Engineer: The target is a cupin type-2 domain-containing protein from Simkania, possibly just one domain of it: MEKRFHFQAMEWEPIKNKLSIRQVDGKNITILNAQFEKGCLVERHQHANEQVSYVLKGCLKGTVGENEYLLKEGDAILIPPNIPHDWKALEDTITLEVFSPTREKPQFND

The starting binder is a nanobody, numbered sequentially along its chain rather than by an antibody scheme: QVQLVESGGGLVQAGGSLRLSCAASGSGSNFSAMGWYRQAPGKQREVVATSFSDGNTNYADSVKGRFTISRDNDKNTVDLQMNNLKPEDTADYYCRAYLLGPGFHPYTYWGQGTQVTVSS

Modelled complex:
């Protein structure tokens, strides 16, 4: 069943200092906005999901695999499964993040 | 298995105070954030206050100056001291915790909630 949602009406989830998200999970895809305050660090990590990061506003600097990248408004990067990556927000930044498969998360209640 | 258990809710007159407490049991994980949300009748759930593992805190504008969040990382507890309570603070209050997994994917946990009623 199709479902409509309006990201601009969704509240930001403050998952760590300087980093908030608003996230929708489909069956096969996760899509989210990430909001980075200037100076936010996303430490080097990896995951099995393929990921696309699209900078909607602002600027990210970081590493994917062994290569360094500077992503500005309108830039996107595809991160293959299990490739280490990290980011630093050089200014207040908003991204669109897409993951496949859907990021599974444990449910505490039900 | 992480479980969050809230306590401290109840009925209080306007201008009064309550202290909410939330304890995380089960795994001794280092949560990236712990905090409080509330949901008033007919309204969307909203963030009230968040305490981050680095010691920083955030508050909703509507509670700033009246509520204080505090966290004990050794006991995995988070408390919300609510002062100068108003009828509009009436809501179910929920504890929430965030544990960051690989890829900064948040594993999120909710408590069952505790009701706060502020009478005029």
């Amino acid at each position: 069943m199709e479902k409509r949602f309006h990201f601009q009406a969704m509240e930001w989830e403050p998952i760590k200092n300087k980093l908030s998200i608003r996230q929708v999970d489909g069956k096969n895809i996760t899509i989210l906005n990430a909001q980075f305050e200037k100076g936010c660090l996303v430490e080097r990590h990896q995951h099995a999901n393929e990921q696309v990061s699209y900078v909607l506003k602002g600027c990210l600097k970081g590493t994917v695999g062994e290569n360094e990248y500077l992503l500005k408004e309108g830039d996107a990067i595809l991160i293959p499964p299990n490739i280490p990556h990290d980011w630093k927000a050089l200014e207040d930044t908003i991204t669109l993040e897409v993951f496949s498969p859907t990021r599974e998360k444990p449910q505490f209640n039900d | 298995q992480v479980q969050l258990v809230e306590s401290g809710g109840g009925l209080v007159q306007a201008g009064g105070s309550l202290r909410l407490s939330c304890a995380a049991s089960g795994s001794g994980s280092n949560f990236s954030a712990m905090g409080w949300y509330r949901q008033a009748p007919g309204k969307q759930r909203e963030v009230v206050a968040t305490s981050f593992s680095d010691g920083n805190t955030n508050y909703a504008d509507s509670v700033k100056g009246r509520f204080t969040i505090s966290r004990d990382n050794d006991k995995n507890t988070v408390d919300l001291q609510m002062n100068n309570l108003k009828p509009e603070d009436t809501a179910d209050y929920y504890c929430r915790a965030y544990l960051l997994g690989p890829g900064f994917h948040p594993y999120t946990y909710w408590g069952q909630g505790t009701q706060v009623t502020v009478s005029s």

Where does it sit?

Analyst: The structures and binding effects here all come from computation, not measurement. The nanobody lies along the target's strand from E13 to K16 and the loop residue N17. Its CDR2 covers target P14, K16 and N17, while CDR3 meets target E13 and I15, then reaches toward V42, H45 and the loop from R103 to F108.

Engineer: Can Y98->F in CDR3 be regarded as beneficial for engaging the target?

Analyst: No, it is predicted to be inconsequential. Binder Y98 hydrogen-bonds to target E13 and packs against E13, P14 and I15. Phenylalanine lacks the hydroxyl and keeps only the I15 contact, so that hydrogen bond seems dispensable. The parent sequence stays.

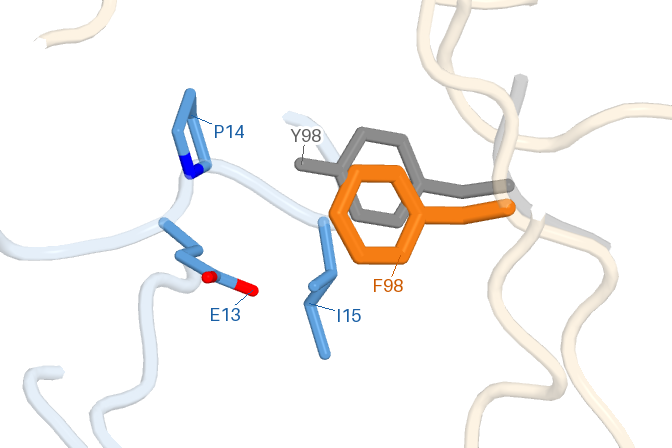
Y98->F beside target E13, P14 and I15, with the old side chain gray, the new one orange and target residues blue. Only one of the repeated predictions is pictured each time, with dashes for its possible hydrogen bonds; a bond that most other predictions lack is treated as absent in the text.

Engineer: A33->P, F52->R and F104->M together: good idea or bad idea?

Analyst: Bad idea; predicted binding drops sharply. In the parent sequence, A33 in CDR1 grazes target P14 and I15, F52 in CDR2 covers P14, K16 and N17, and F104 in CDR3 lies against K16, V42, E43 and H45. The mutant has no reliable placement. It gives up two interface rings, but the blame cannot be apportioned.

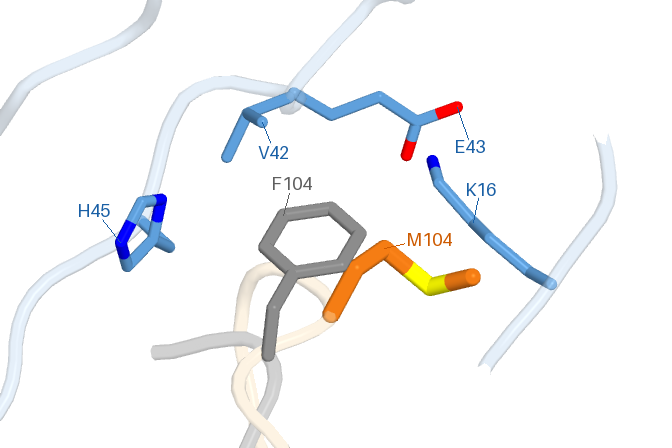
F104->M with target K16, V42, E43 and H45.

Engineer: Is F52->L alone tolerated without loss of affinity?

Analyst: No, much of the predicted affinity is lost, and the model cannot settle on a complex. Leucine is still hydrophobic, so I infer that spanning target P14, K16 and N17 takes the broad, flat face of a ring.

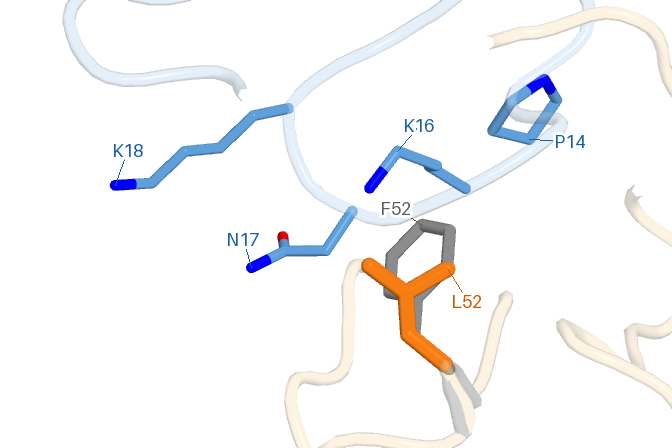
F52->L overlaid on the parent pose, with target P14, K16, N17 and K18.

Engineer: Should I expect A33->M to boost binding?

Analyst: No, expect a decline. Binder A33 only brushes target P14 and I15, and with methionine the pose becomes uncertain. There is probably too little room beside the strand for a long side chain.

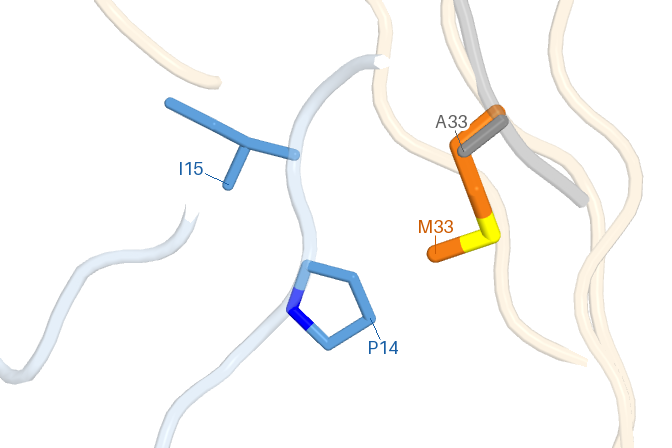
A33->M near target P14 and I15.

Engineer: Tighter or looser binding after N56->A in CDR2?

Analyst: Tighter, as modelled, and this becomes the parent sequence. Binder N56 rests against target N17, which alanine hardly reaches. Elsewhere, the backbone of binder F104 gains a hydrogen bond to target R103, while binder P106 leaves target I21. The asparagine appears unnecessary, though the local contacts do not explain the gain.

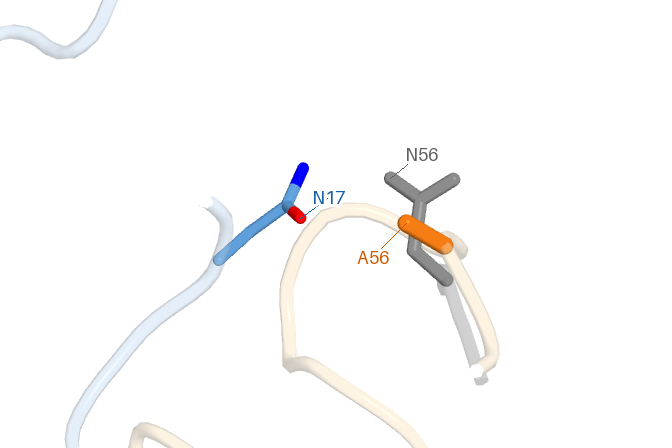
N56->A next to target N17.

Engineer: Describe the predicted consequence of L100->K.

Analyst: Decline. Binder L100, in CDR3, packs against target I15 and K16, whereas lysine finds no lasting partner. The pose shifts: binder F104 trades target K16, V42 and H45 for I21, and binder L99 and P102 pick up target F108 and H45. A positive charge probably sits poorly between a hydrophobic residue and another lysine.

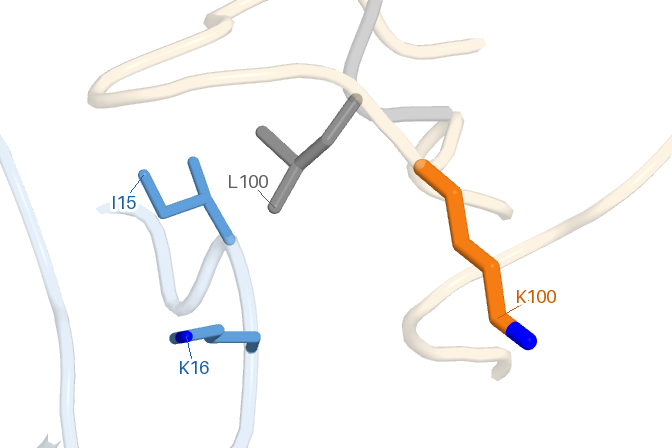
L100->K with target I15 and K16.

Engineer: Can L100->I be regarded as beneficial?

Analyst: Yes, it is predicted to help, and it is carried forward. Isoleucine keeps leucine's contact with target I15 but drops the one with K16. It stays nonpolar, and its branching near the backbone may steady the loop, since added contact is not the explanation.

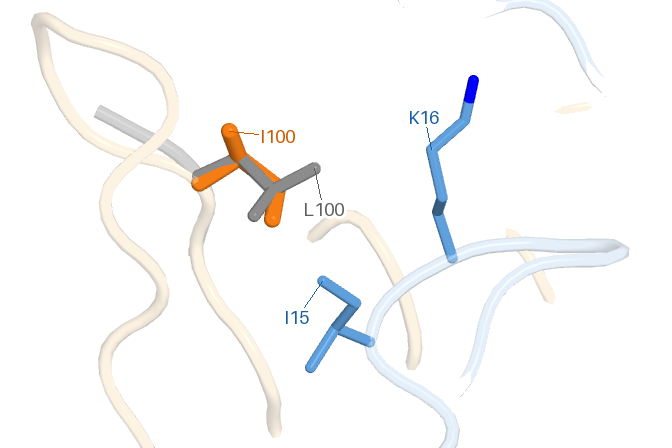
L100->I with target I15 and K16.

Engineer: Y109->S, at the end of CDR3: good idea or bad idea?

Analyst: Bad idea; computed binding falls steeply. Binder Y109 lies against target F108 and N109, and serine holds neither. The pose moves, and binder S32, Y98 and I100 lose their packing with target K16, P14 and I15, respectively. The ring may brace the whole nanobody from the edge of the site.

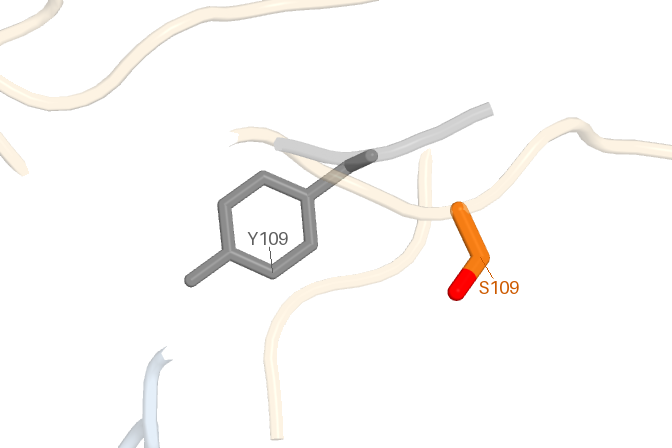
Y109->S with the old binder overlaid on the new pose, and no target residue near enough to draw.

Engineer: Are S32->F, G103->N and Y107->L tolerated together?

Analyst: No, the predicted loss is large, with no dependable pose. In the parent sequence, S32 in CDR1 hydrogen-bonds to the backbone of target I15 and touches K16. In CDR3, G103 skims target H45, Q46 and H47, and Y107 covers target K105, P106 and F108. Losing the hydroxyl, the glycine's flexibility or the Y107 ring could each matter.

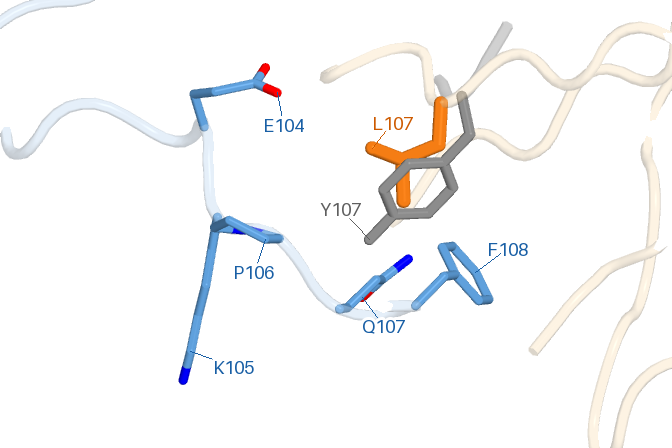
Y107->L beside the target loop from E104 to F108.

Engineer: Should I expect Y98->K to boost binding?

Analyst: No, expect a steep decline. Lysine could in principle pair with target E13, yet the model finds no convincing complex. Since phenylalanine is tolerated, the useful part of binder Y98 seems to be its ring, lying over target E13, P14 and I15.

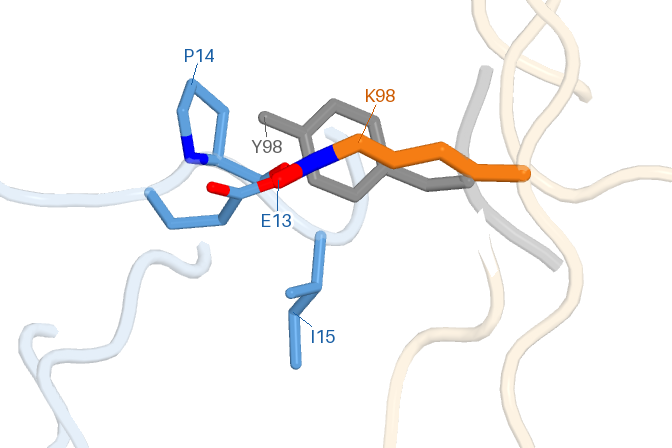
Y98->K with target E13, P14 and I15.

Engineer: Tighter or looser after S32->Q, D54->N and R96->M?

Analyst: Much looser, by prediction, and the placement is unresolved. All three replace polar anchors: binder S32 bonds to the backbone of target I15, D54 in CDR2 bonds to target N17, and R96 in CDR3 forms a salt bridge with target E13. Methionine cannot make that bridge, but the three effects cannot be separated.

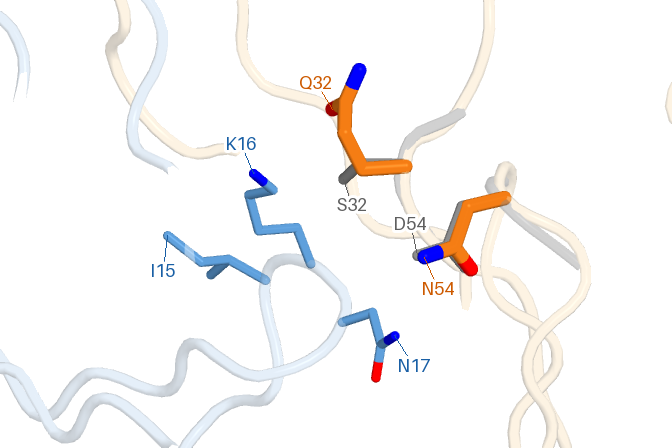
S32->Q and D54->N overlaid on the parent pose, with target I15, K16 and N17.

Engineer: A verdict on the predicted effect of P106->I in CDR3?

Analyst: Improvement. This is the new parent sequence. Both side chains pack against target I15, but the surroundings adjust. Binder T50 gains contact with target P14, and the backbone of binder G103 bonds to target R103, while binder S32 and I100 lose their packing with target K16 and I15, respectively. Replacing the rigid proline may let the loop settle while keeping the spot hydrophobic.

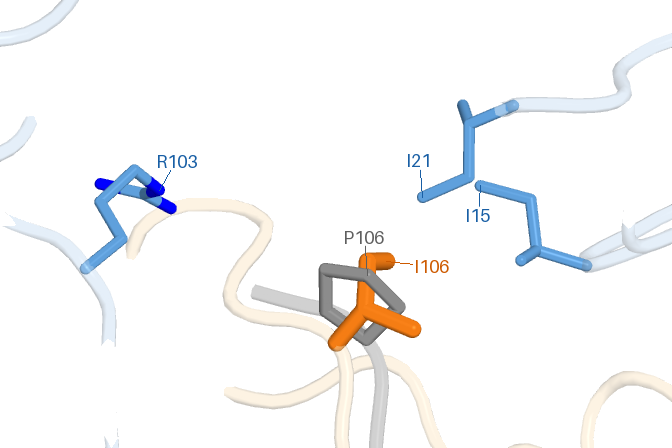
P106->I with target I15, I21 and R103.

Engineer: Can T50->L, F52->D and I106->Y be regarded as beneficial?

Analyst: No, they are predicted to be highly detrimental, leaving no trustworthy pose. Binder T50, in CDR2, sits against target P14, binder F52 against P14, K16 and N17, and binder I106 against I15. Losing the F52 ring might suffice, given the leucine result, so this says little about the other two mutations.

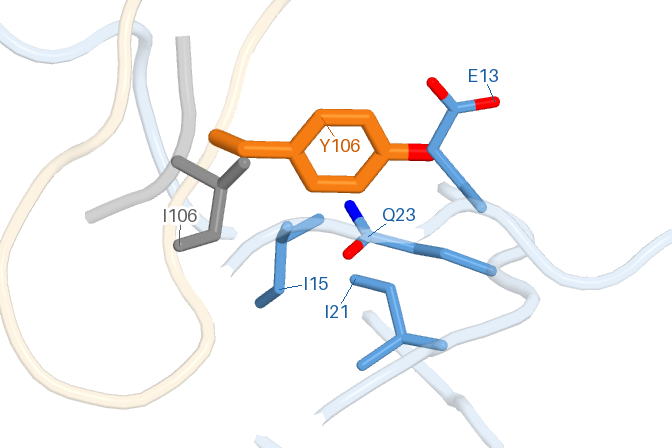
I106->Y among target E13, I15, I21 and Q23.

Engineer: F104->T: good idea or bad idea?

Analyst: Bad idea; modelled binding drops heavily. Binder F104 nestles among target K16, L19, V42 and H45, and threonine reaches only H45. Its backbone bond to target R103 survives, although the one from binder G103 goes. This largely hydrophobic patch appears to need a big side chain to cover it.

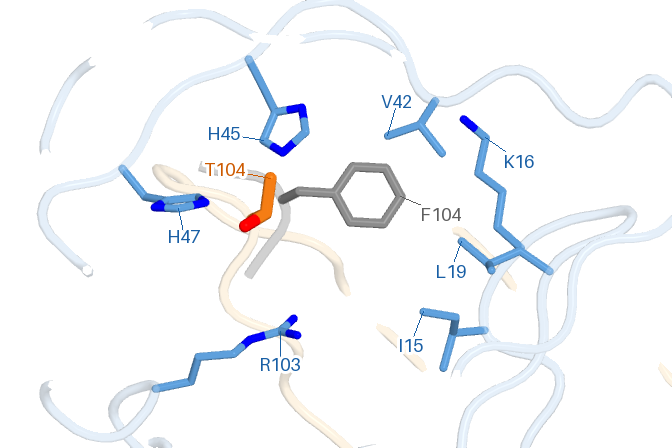
F104->T with target residues including K16, L19, V42, H45 and R103.

Engineer: Is T50->A tolerated?

Analyst: Yes, with predicted affinity about unchanged. Alanine touches target P14 just as threonine does, so a small side chain seems enough. Binder framework residue V47 gains packing and a backbone hydrogen bond with target E11, without net benefit. The parent sequence keeps T50.

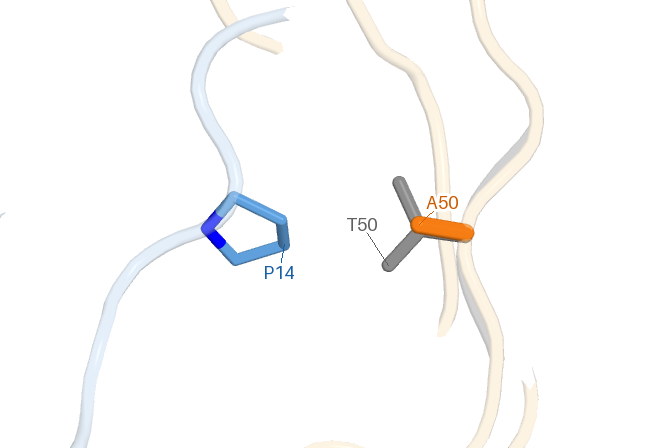
T50->A next to target P14.

Engineer: Should I expect a boost from N58->K, Y98->F and H105->E?

Analyst: No, expect little change. Binder N58, in CDR2, has no stable partner, whereas lysine forms a salt bridge with target E37. Binder F98 keeps the packing along target E13 to I15 without the hydrogen bond. In CDR3, H105 rests against target R103, which glutamate scarcely touches despite its opposite charge. Binder Y37 also bonds to target E13, and binder I106 reaches target I21. The new contacts bring no overall gain, and the parent sequence stands.

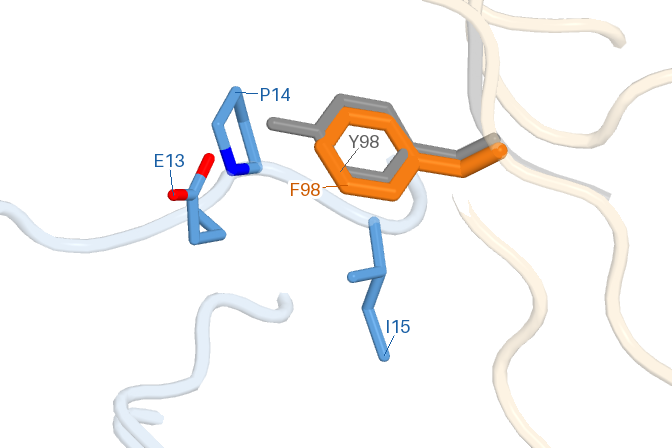
Y98->F with target E13, P14 and I15.

Engineer: Tighter or looser after F52->E?

Analyst: Far looser in the prediction, with no well-defined complex. Glutamate might seem a match for target K16, but binder F52 also covers target P14 and N17. As with leucine, the missing aromatic surface is the likely cause.

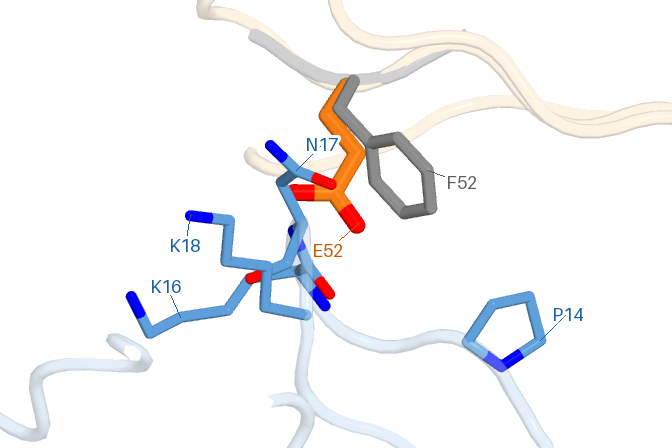
F52->E overlaid on the parent pose, with target P14, K16, N17 and K18.

Engineer: What is predicted for G103->T?

Analyst: Decline. Threonine keeps the backbone hydrogen bond from binder G103 to target R103 and adds packing with target Q46 and H47, while binder Y37 bonds to target E13. These contacts do not explain the loss. Perhaps the loop needs a backbone shape that glycine adopts more easily.

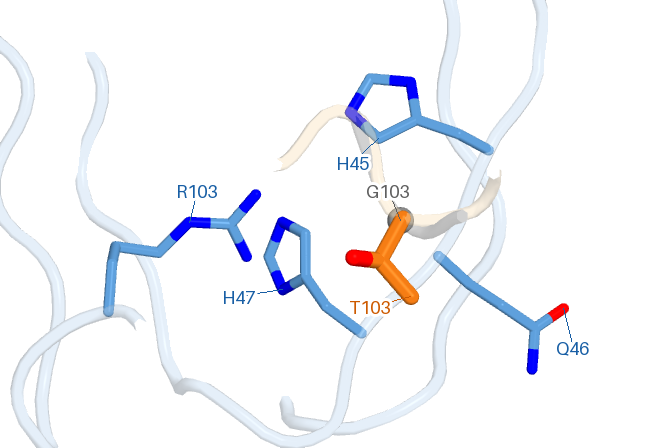
G103->T with target H45, Q46, H47 and R103.

Engineer: Can Y98->F, H105->E and T108->G be regarded as beneficial?

Analyst: Yes, the set is predicted to be beneficial and is kept. Binder F98 again packs along target E13 to I15 without tyrosine's hydrogen bond, and E105 has only a slight touch on target R103, where histidine packs. Binder T108, in CDR3, grazes target E13, while glycine makes no regular contact. Meanwhile binder A33 settles against target I15, and Y37 both packs with and bonds to target E13. The glycine may let the nanobody seat more closely, but the earlier, similar mutant also carries N58->K, so no single mutation earns the credit.

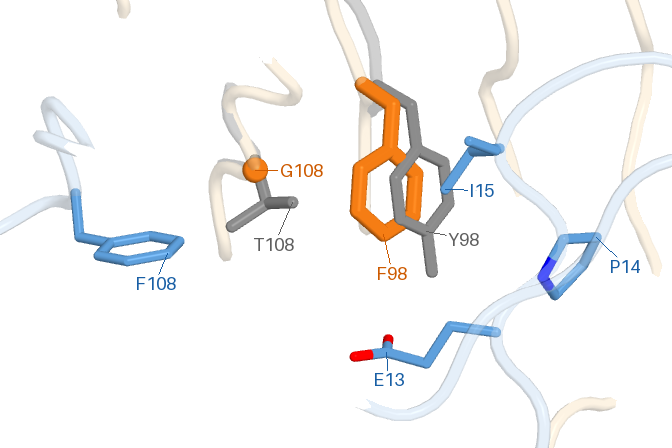
Y98->F and T108->G with target E13, P14, I15 and F108.

Engineer: Which design comes out best overall?

Analyst: That last mutant, carrying N56->A, Y98->F, L100->I, H105->E, P106->I and T108->G. It has a confidently modelled interface and is predicted to bind far better than the starting nanobody.

Its sequence is: QVQLVESGGGLVQAGGSLRLSCAASGSGSNFSAMGWYRQAPGKQREVVATSFSDGATNYADSVKGRFTISRDNDKNTVDLQMNNLKPEDTADYYCRAFLIGPGFEIYGYWGQGTQVTVSS

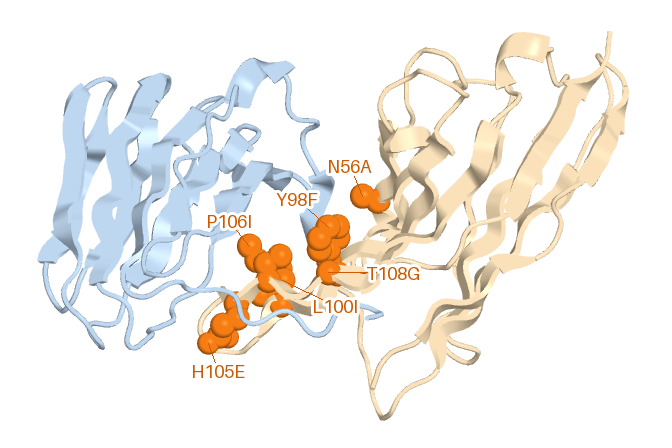
The whole final complex, with the target pale blue, the binder pale orange and the side chains that differ from the start as orange spheres.

Engineer: What does this target want from a binder?

Analyst: The predictions favor aromatic cover for the target stretch from E13 to N17 and the patch beside it. That means binder F52 over target P14, K16 and N17, tyrosine or phenylalanine at binder 98 over E13 to I15, and binder F104 against K16, L19, V42 and H45. Binder Y109 also looks worth keeping, although it makes no steady contact in the final model. Isoleucine is favored at binder 100 and 106, near target K16, I15 and I21.

Around that core, binder R96 and Y37 hold target E13, S32 bonds to the backbone of target I15, and D54 bonds to target N17, though none is tested alone. Small residues suit binder 33, 50 and 56, and glycine suits binder 103, whose backbone joins that of binder F104 in bonding to target R103.

The predictions argue against adding bulk at binder 33 or 103, shrinking the rings at binder 52, 104 or 109, and putting a charged side chain at binder 52, 98 or 100, even where an opposite charge lies nearby on the target.